Student: I'd like to understand which part of this antitoxin the nanobody covers, and what makes a design better there. Here are the two chains I'm starting from.
Target, an MntA-family adenylyltransferase antitoxin of a type VII toxin-antitoxin system from Sellimonas: MCYTIDEIREKIEDTAQKYQIQQIILFGSYAKGTATEESDIDFVVHYGENCRGLKCIEFQLGLEDVLGKEVDVVNIKQVPHYLTRDILKEGLILYDVDRTRDEIDRRNHQVLQRYTEVTRAV
Starting nanobody: QVQLVESGGGLVQAGGSLRLSCAASGSLSSLRYIGWYRQAPGKQRDFLAVIWGDGSTEYADSVKGRFTISRDNAKNTAYLQMNSLKVEDTAVYYCAAQRRTISLRFYWGQGTQVTVSS

Predicted structure:
């Protein structure tokens, strides 16, 4: 069973708050609408200053617990700078302490429309 | 990909000791995290101990002083020495690891049963 983007967002919200995460971005097949039941759920995470060491491990395992699936997490600070812009442009923001839900929804809507248009053109 | 295989579990009387092993398919130097966890029936998974890539260690309060995590890089194996075992330590014990890559995916072993009898 493949989660919808809204289901993923709802399931991870409390865990993100508990560990004081700054931002969680969905990318990969779930963001593009090409996920299958075998697909991992891919996240790029901007940890906060309060999530370090073992707490970051607990956060990641917490995500797996609430989703019932293995996840692939990438720390945004460890991404080469030439890829960061593409991740931020192509990803869907699921959690962000510095943005309102309306701001997030507008940005995600634009990204989702682009994926639909690219799929039809190809 | 990292394959992890636990061994050393079994039946032991309370107060006894066991050493668990976690053999990795590749070099331990390629790992940033090696940890031990356990899960008893009907309970959530418990963190026990971690050894980080730099060799530093951390322990859960419930096992501090009784359990010791270590590694042997030449054998690509991590260990959990468990002393002064209690019936409450009965569980399936798992090792888990993360590589030193951008992807922070966890790799898990199959688990090994530890049963402590009174």
């Amino acid at each position: 069973m493949c989660y919808t983007i809204d289901e993923i967002r709802e399931k991870i919200e409390d865990t993100a708050q508990k560990y004081q995460i700054q931002q969680i971005i969905l990318f990969g097949s779930y963001a593009k609408g090409t996920a299958t039941e075998e697909s991992d759920i891919d996240f790029v995470v901007h940890y906060g200053e309060n999530c370090r060491g073992l707490k970051c491990i607990e956060f990641q395992l917490g995500l797996e617990d609430v989703l019932g699936k293995e996840v692939d997490v990438v720390n945004i600070k460890q991404v080469p700078h030439y890829l960061t812009r593409d991740i931020l442009k192509e990803g869907l923001i699921l959690y962000d302490v510095d943005r309102t839900r309306d701001e997030i929804d507008r940005r995600n809507h634009q990204v989702l429309q682009r994926y639909t248009e690219v799929t039809r053109a190809v | 990909q990292v394959q992890l295989v636990e061994s050393g579990g079994g039946l032991v009387q309370a107060g006894g000791s066991l050493r668990l092993s976690c053999a990795a398919s590749g070099s331990l130097s390629s790992l940033r995290y090696i940890g031990w966890y356990r899960q008893a029936p009907g309970k959530q998974r418990d963190f026990l101990a971690v050894i980080w890539g730099d060799g530093s260690t951390e322990y859960a309060d419930s096992v501090k002083g009784r359990f010791t995590i270590s590694r042997d890089n030449a054998k690509n194996t991590a260990y959990l020495q468990m002393n002064s075992l209690k019936v409450e330590d009965t569980a399936v014990y798992y090792c888990a690891a993360q590589r030193r890559t951008i992807s922070l995916r966890f790799y898990w072993g199959q688990g090994t049963q530890v049963t402590v009898s009174s």

Tutor: The nanobody covers a patch with two characters. One side is a helix whose Leu54, Ile57 and Leu61 form a greasy strip, with Gln60, Glu64 and Asp65 adding polar and acidic spots. The other is a strand running from Val71 to Asn75, with acidic Asp40 and Glu70 nearby. In the starting design, the binder's Tyr33, Trp52 and Phe106 pack on the helix, while Gln98 and residues 102 to 105, in the third loop (CDR3), reach Gln60, the strand and the acids. Binder numbers simply count along the chain. The structures are models, and every verdict on binding comes from a computed interface score, not an experiment, so whether any design really binds is unknown.

Student: Trial 1 is Ile102Leu/Phe106Gly. What did those residues do?

Tutor: Both are in the binder's CDR3. Ile102 packs on the target's Val74, and Phe106 covers Ile57, Gln60 and Leu61. With the pair changed, computed binding goes down by a large margin, and the current lead stays the starting design. The model can't place either new residue with confidence. Glycine has no side chain to cover the greasy strip, which may be part of the reason, but the two mutations aren't separated.

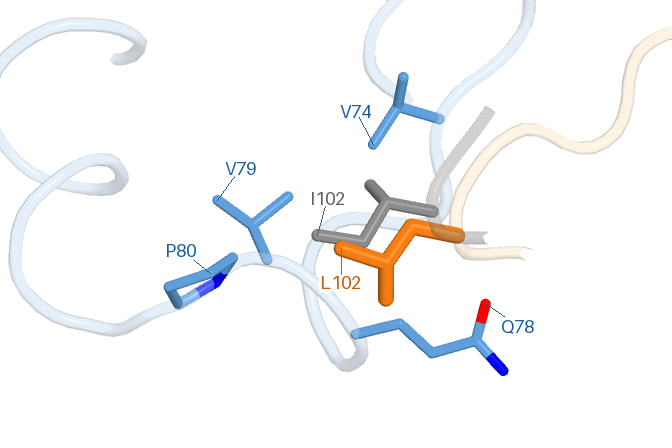
Ile102Leu, with the old side chain gray, the new one orange and the target's Val74, Gln78, Val79 and Pro80 blue. Each close-up shows one of several predicted models, with close polar atoms joined by dashes; some don't hold up in repeat predictions, and the text doesn't count them.

Student: Trial 2 is Gln98Tyr/Arg105Lys, again in CDR3.

Tutor: Gln98 hydrogen-bonds to the target's Gln60, and Arg105 forms salt bridges with Asp40 and Glu70. The predicted effect is strongly negative, so the lead is unchanged. Neither replacement gets a trustworthy position. Lysine keeps the positive charge, so loss of charge can't be the explanation, and the contacts don't show which mutation matters more.

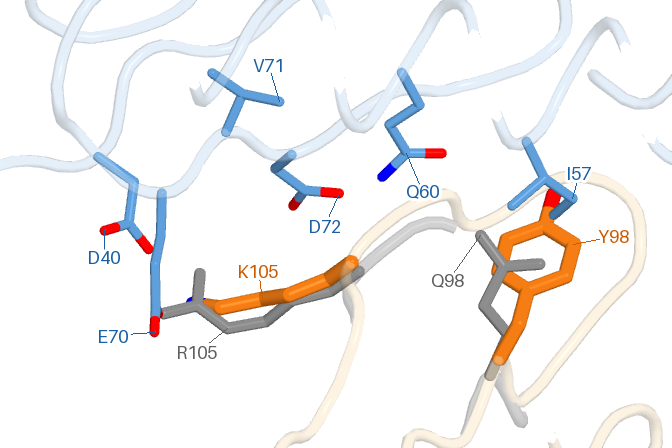
Gln98Tyr and Arg105Lys, laid onto the earlier design's pose, near the target's Asp40, Gln60 and Glu70.

Student: Trial 3 moves to CDR1, with Tyr33Trp. What does the tyrosine touch?

Tutor: It packs on Ile57 of the target's helix. The tryptophan is predicted to be beneficial, and this design becomes the current lead. Trp33 still packs on Ile57, and the binder's Phe106 now also touches Glu64. Since the main contact is the same in kind, the likeliest reason is modest: a broad aromatic surface suits a greasy isoleucine.

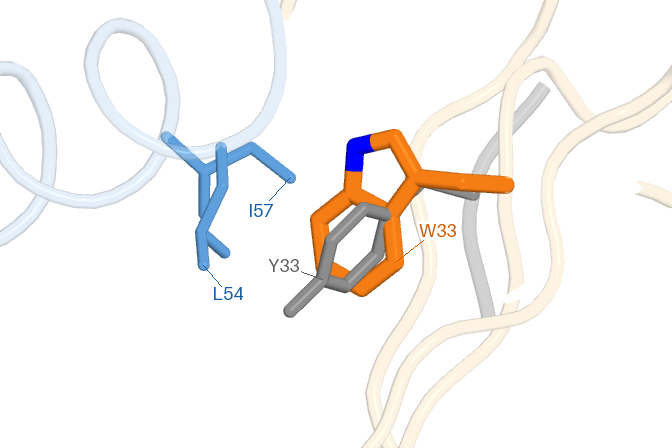
Tyr33Trp beside the target's Leu54 and Ile57.

Student: Trial 4 is Ser103Asn/Arg105Asn, made on the Trp33 design.

Tutor: Here Ser103 hydrogen-bonds to the target's Asp72, and Arg105 holds a salt bridge with Asp40. By the score the double mutant is far inferior, and the lead stays put. Neither asparagine is placed confidently. Asn105 can't supply the positive charge that faced the acid, which probably hurts, though Asn103 may share the blame.

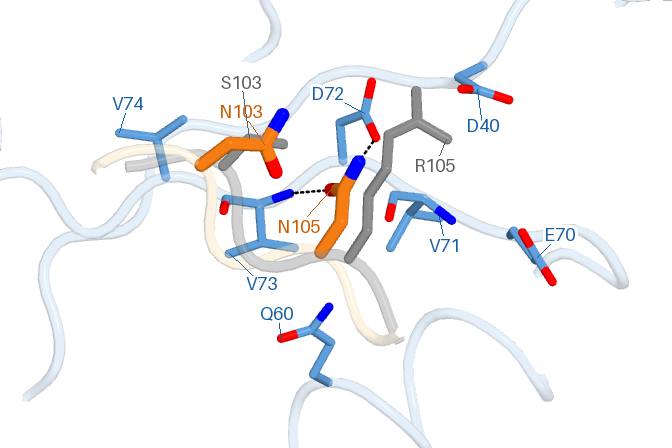
Ser103Asn and Arg105Asn near the target's Asp40, Glu70 and Asp72.

Student: Trial 5 changes two neighbors, Ser103Val/Leu104Tyr.

Tutor: Ser103 has its hydrogen bond to Asp72. Leu104 packs on the target's Val73, and its backbone bonds to Gln60 and to the backbone of Val73. Together the mutations bring a predicted gain, and both are carried forward in the new lead. Val103 packs on Asp72 instead of bonding to it. Tyr104 keeps all the old contacts, adds packing on Asn75 and forms a hydrogen bond to Gln78. The extra reach of tyrosine could help, but this trial alone can't divide the credit.

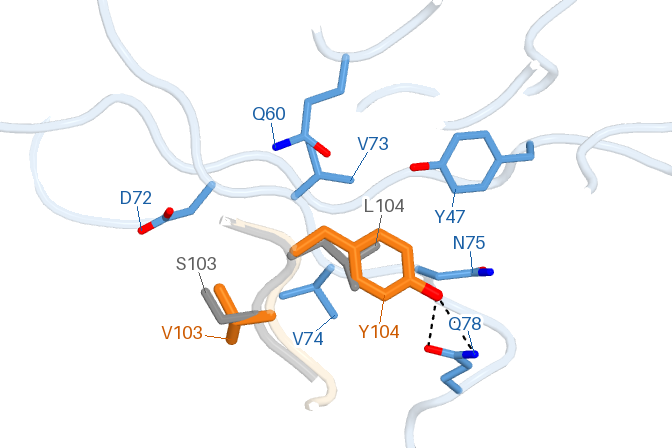
Ser103Val and Leu104Tyr near the target's Asp72, Val73, Asn75 and Gln78.

Student: Trial 6 is Trp33Val/Phe106Tyr, so both residues facing the helix change.

Tutor: Trp33 packs on Ile57, and Phe106 on Ile57, Gln60, Leu61 and Glu64. Computed binding goes down, and the lead is kept. Val33 hardly reaches Ile57, while Tyr106 holds its place but loses Glu64. The binder's Val50 and Glu58 pick up new contacts with Ile57 and the backbone of Leu54, without rescuing the score. Valine is probably too small to replace the aromatic ring, though Tyr106 may also contribute.

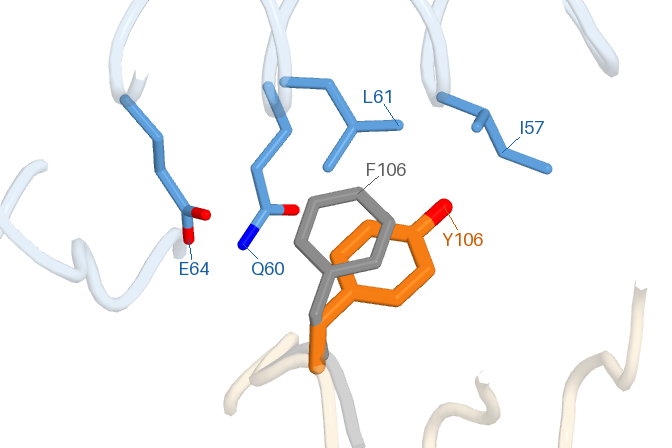
Phe106Tyr against the target's Ile57, Gln60, Leu61 and Glu64.

Student: Trial 7 is Glu58Leu/Ile102Thr. Glu58 is new to me.

Tutor: It lies in CDR2 and only grazes the target's Gly53 and Leu54. Ile102 now packs on Gln78 and Val79. The pair is predicted to be highly deleterious, so neither mutation is kept. The model gives no reliable placement for Leu58 or Thr102. Threonine offers less greasy surface than isoleucine, a possible factor, but the mutations came together.

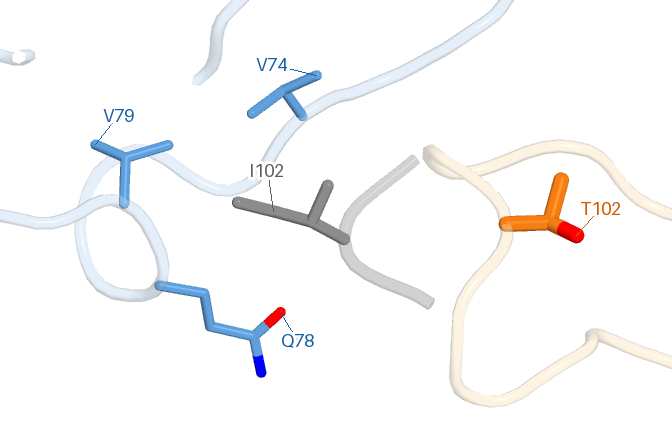
Ile102Thr, laid onto the earlier design's pose, near the target's Val74, Gln78 and Val79.

Student: Trial 8 is Val103Ser alone, which restores the original residue there.

Tutor: Val103 packs on Asp72, and serine could bond to it. The result is a large predicted loss, and Val103 stays in the lead. Ser103 does recover its hydrogen bond to Asp72, but the binder's Arg105 loses its salt bridge with that same acid. Here, then, the nonpolar side chain appears worth more than the serine's bond, perhaps partly because it leaves Asp72 to the arginine.

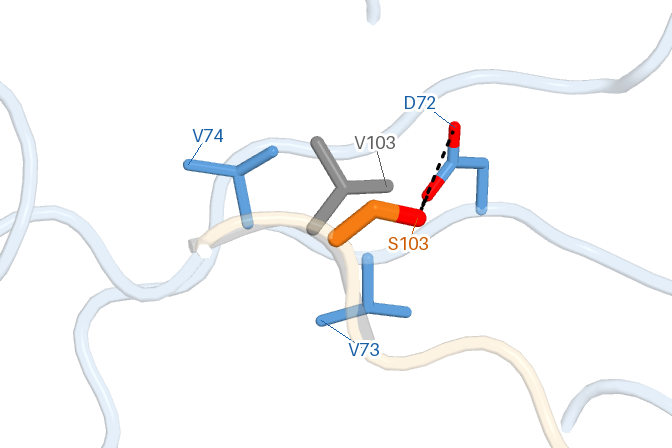
Val103Ser near the target's Asp72, Val73 and Val74.

Student: Trial 9 is Trp33Phe/Ile102Pro.

Tutor: Trp33 packs on Ile57, and Ile102 on Gln78 and Val79. The double mutant is superior by the score and becomes the current lead with both mutations. Phe33 still packs on Ile57, Pro102 moves to the target's Pro80, and the binder's Val103 gains Val74. Against that, Tyr104 gives up Asn75 and Phe106 gives up Glu64. Proline's stiffness might help hold the loop, but that is a guess, and the gain belongs to the pair.

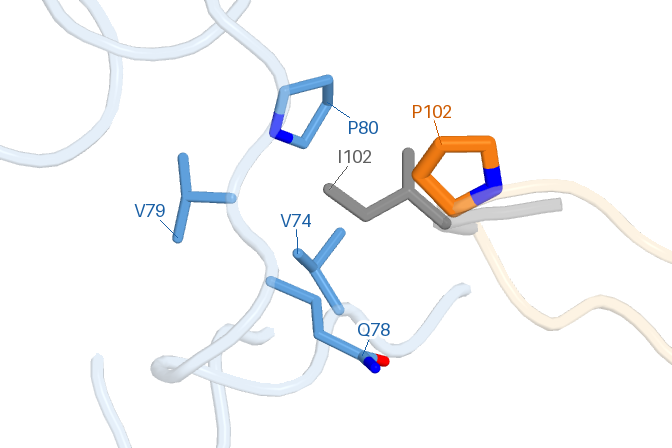
Ile102Pro near the target's Val74, Gln78, Val79 and Pro80.

Student: Trial 10 is Phe106Ser, on its own.

Tutor: Phe106 packs on Ile57, Gln60 and Leu61 of the target. Replacing it carries a large predicted loss, so the lead doesn't change. Ser106 has no confident position. As a single mutation, this is clear evidence within the predictions that Phe106 matters: serine is small and polar, a poor cover for a greasy strip.

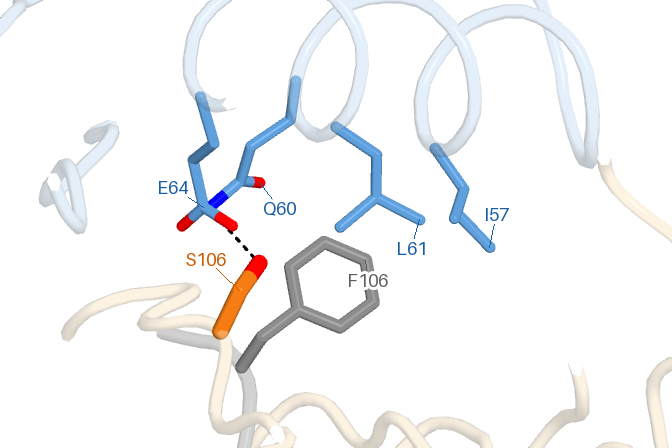
Phe106Ser near the target's Ile57, Gln60, Leu61 and Glu64.

Student: Trial 11 is Phe33Met/Phe106Glu.

Tutor: Phe33 packs on Ile57, and Phe106 spans Ile57, Gln60 and Leu61. The predicted effect is severely negative, and both phenylalanines remain. Neither substitute settles into a dependable pose. Glu106 would put a negative charge against nonpolar residues and close to the target's own Glu64, a likely problem. What Met33 does by itself is unknown.

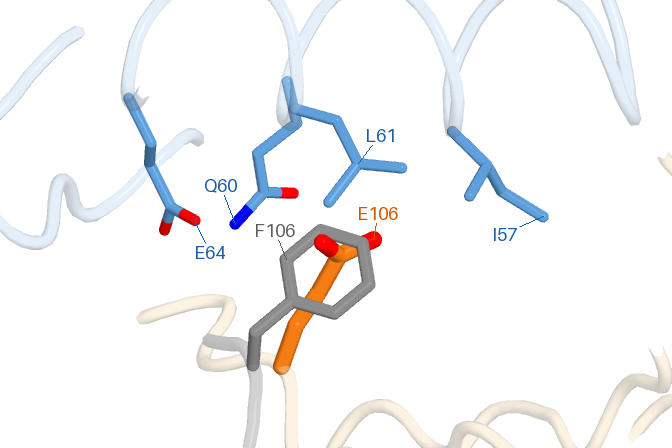
Phe106Glu near the target's Ile57, Gln60, Leu61 and Glu64.

Student: Trial 12 is Phe33Tyr/Tyr104Asp.

Tutor: Phe33 packs on Ile57. Tyr104 packs on Val73, bonds to Gln78, and makes backbone hydrogen bonds to Gln60 and Val73. Computed binding drops sharply, and the lead stands. Yet Tyr33 still packs on Ile57, and Asp104 keeps a link to Gln60, the backbone pairing with Val73 and some packing there. Only the Gln78 bond disappears. A charged side chain beside a valine is a plausible cause, but the contacts alone don't account for so large a drop.

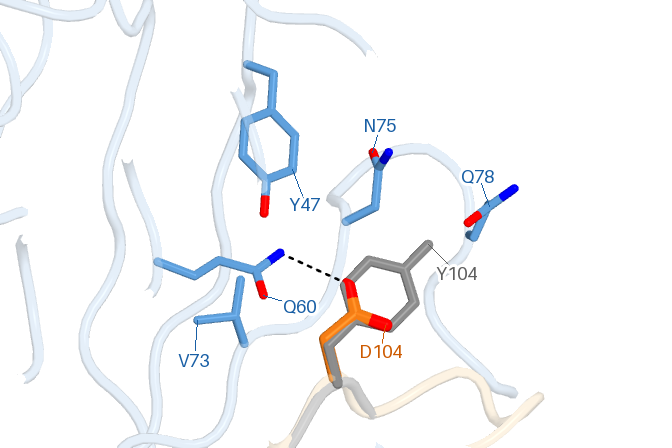
Tyr104Asp near the target's Gln60, Val73, Asn75 and Gln78.

Student: Trial 13 is Arg105Lys/Phe106Leu.

Tutor: Arg105 now bridges to Asp40 and Asp72, while Phe106 covers Ile57, Gln60 and Leu61. The pair is far inferior by the score and isn't adopted. Lys105 still forms salt bridges, with Asp40 and Glu70, but not with Asp72. Leu106 holds Gln60 and Leu61 but loses Ile57. Leucine's smaller, non-aromatic side chain may cover less, and the altered salt bridges may matter too.

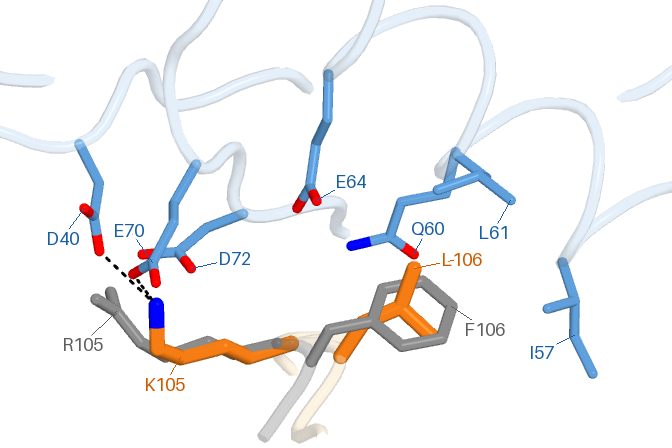
Arg105Lys and Phe106Leu near the target's Asp40, Ile57, Glu70 and Asp72.

Student: Trial 14 is Tyr104Phe/Phe106Leu, so Leu106 appears with a different partner.

Tutor: Tyr104 has its bond to Gln78 and its packing on Val73, and Phe106 its usual trio on the helix. This time there is a plain predicted loss, and the lead holds. Phe104 lacks the hydroxyl, so the Gln78 bond goes, but its other contacts survive. Leu106 again misses Ile57. Either change could be responsible, though the reduced cover at 106 is the same as before.

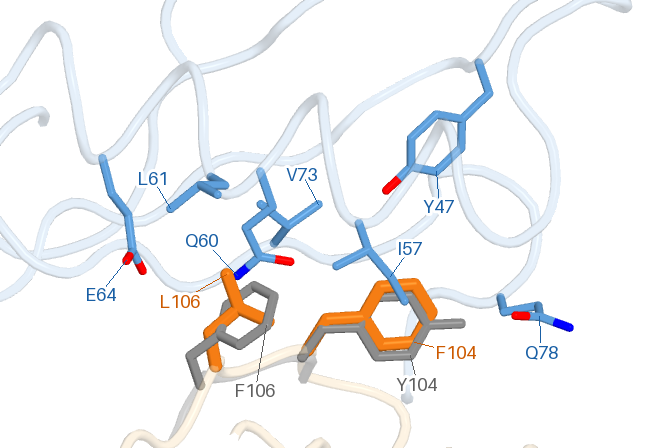
Tyr104Phe and Phe106Leu near the target's Ile57, Gln60, Val73 and Gln78.

Student: Trial 15 is Phe33Gln/Glu58Ile.

Tutor: Phe33 packs on Ile57, and Glu58 now packs on Leu54. Together the mutations are predicted to be strongly deleterious, so both are dropped. Neither new side chain is confidently placed. Glutamine swaps a greasy ring for a polar chain facing isoleucine, which probably doesn't help, but the part played by Ile58 can't be separated.

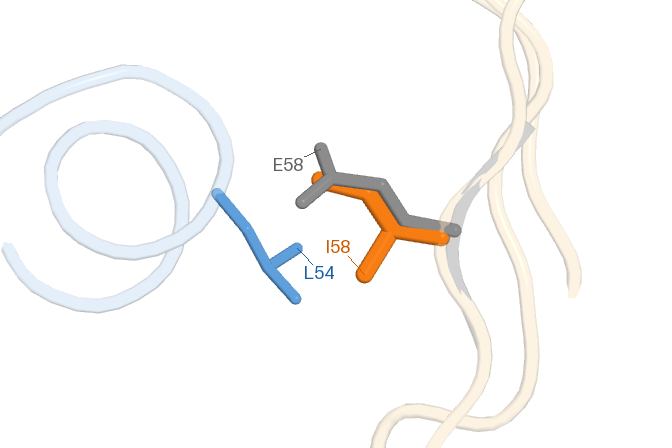
Glu58Ile, laid onto the earlier design's pose, beside the target's Leu54.

Student: Trial 16 is Glu58Tyr, with nothing else changed.

Tutor: Glu58 packs on Leu54. The tyrosine gives a predicted loss, plain rather than drastic, and Glu58 is retained. Tyr58 packs on Leu54 as well. Elsewhere, the binder's Pro102 loses Pro80 while Tyr104 regains Asn75. The local contact survives, so the cause isn't obvious.

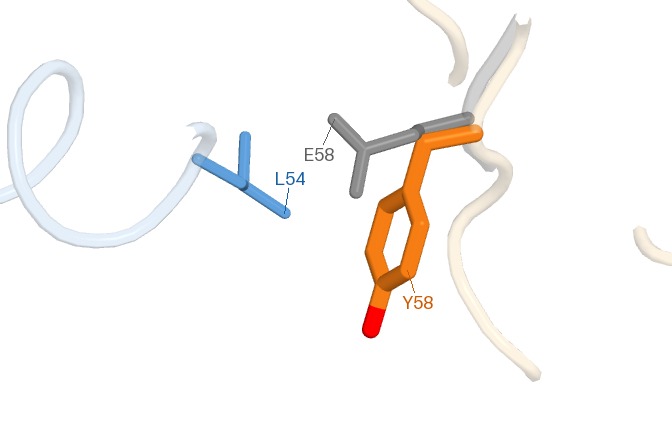
Glu58Tyr beside the target's Leu54.

Student: Trial 17 is Tyr104Leu, which puts the original leucine back.

Tutor: Tyr104 packs on Val73, bonds to Gln78, and has its backbone bonds to Gln60 and Val73. The mutation is predicted to be neutral, and the lead keeps its tyrosine. Leu104 retains the backbone bonds but loses the packing and the Gln78 bond. Those side-chain contacts seem to add little to the score, perhaps because the backbone does most of the work. It also hints that Val103 mattered more than Tyr104 in trial 5, although the surrounding design has changed since.

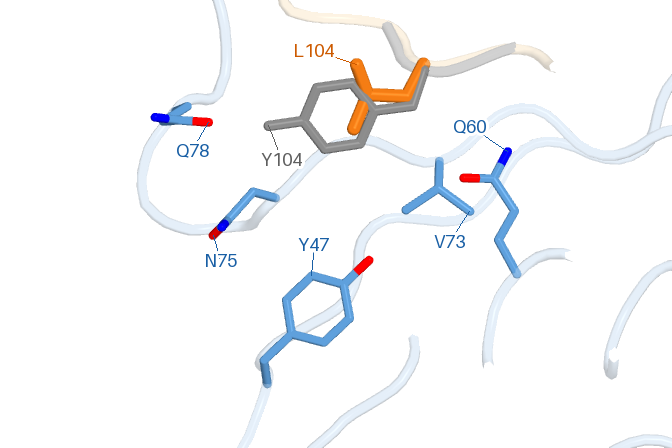
Tyr104Leu near the target's Gln60, Val73, Asn75 and Gln78.

Student: So which design is the overall best?

Tutor: It is the lead from trial 9, which carries Tyr33Phe/Ile102Pro/Ser103Val/Leu104Tyr relative to the start. Its predicted gain over the starting design is large, and its interface is modelled with confidence.
Best design: QVQLVESGGGLVQAGGSLRLSCAASGSLSSLRFIGWYRQAPGKQRDFLAVIWGDGSTEYADSVKGRFTISRDNAKNTAYLQMNSLKVEDTAVYYCAAQRRTPVYRFYWGQGTQVTVSS

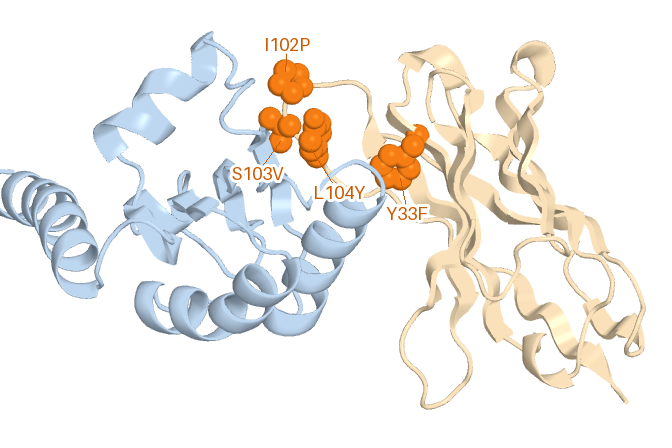
The whole final complex, target pale blue and binder pale orange, with the side chains that differ from the start as orange spheres.

Student: What does this target want from a binder, then?

Tutor: The predictions favor a greasy, aromatic cover over the helix. Position 106 has the firmest case: keep phenylalanine, since serine alone is a large loss, and glycine, glutamate, leucine and tyrosine all appear in losing pairs. At 33, an aromatic ring on Ile57 is favored. Tryptophan beats tyrosine directly, and phenylalanine is in the best design, while valine, methionine and glutamine appear only in losing pairs.

Against the strand, position 103 favors valine over serine, even at the cost of a hydrogen bond. Position 104 accepts tyrosine or leucine about equally, with its backbone pairing to Val73 in place; aspartate there is best avoided, though it was tried only in a pair. Proline at 102 is promising but never tested alone.

Near the acids Asp40, Glu70 and Asp72, keep Arg105. Asparagine and even lysine come out badly, always alongside another mutation. Keep Gln98 for Gln60, with the same caution, and Glu58 by Leu54, where tyrosine alone is worse. The binder's framework contacts, such as Arg45 with Asp65 and Tyr37 and Trp108 on Leu61, were never varied, so leaving them alone is prudent rather than proven.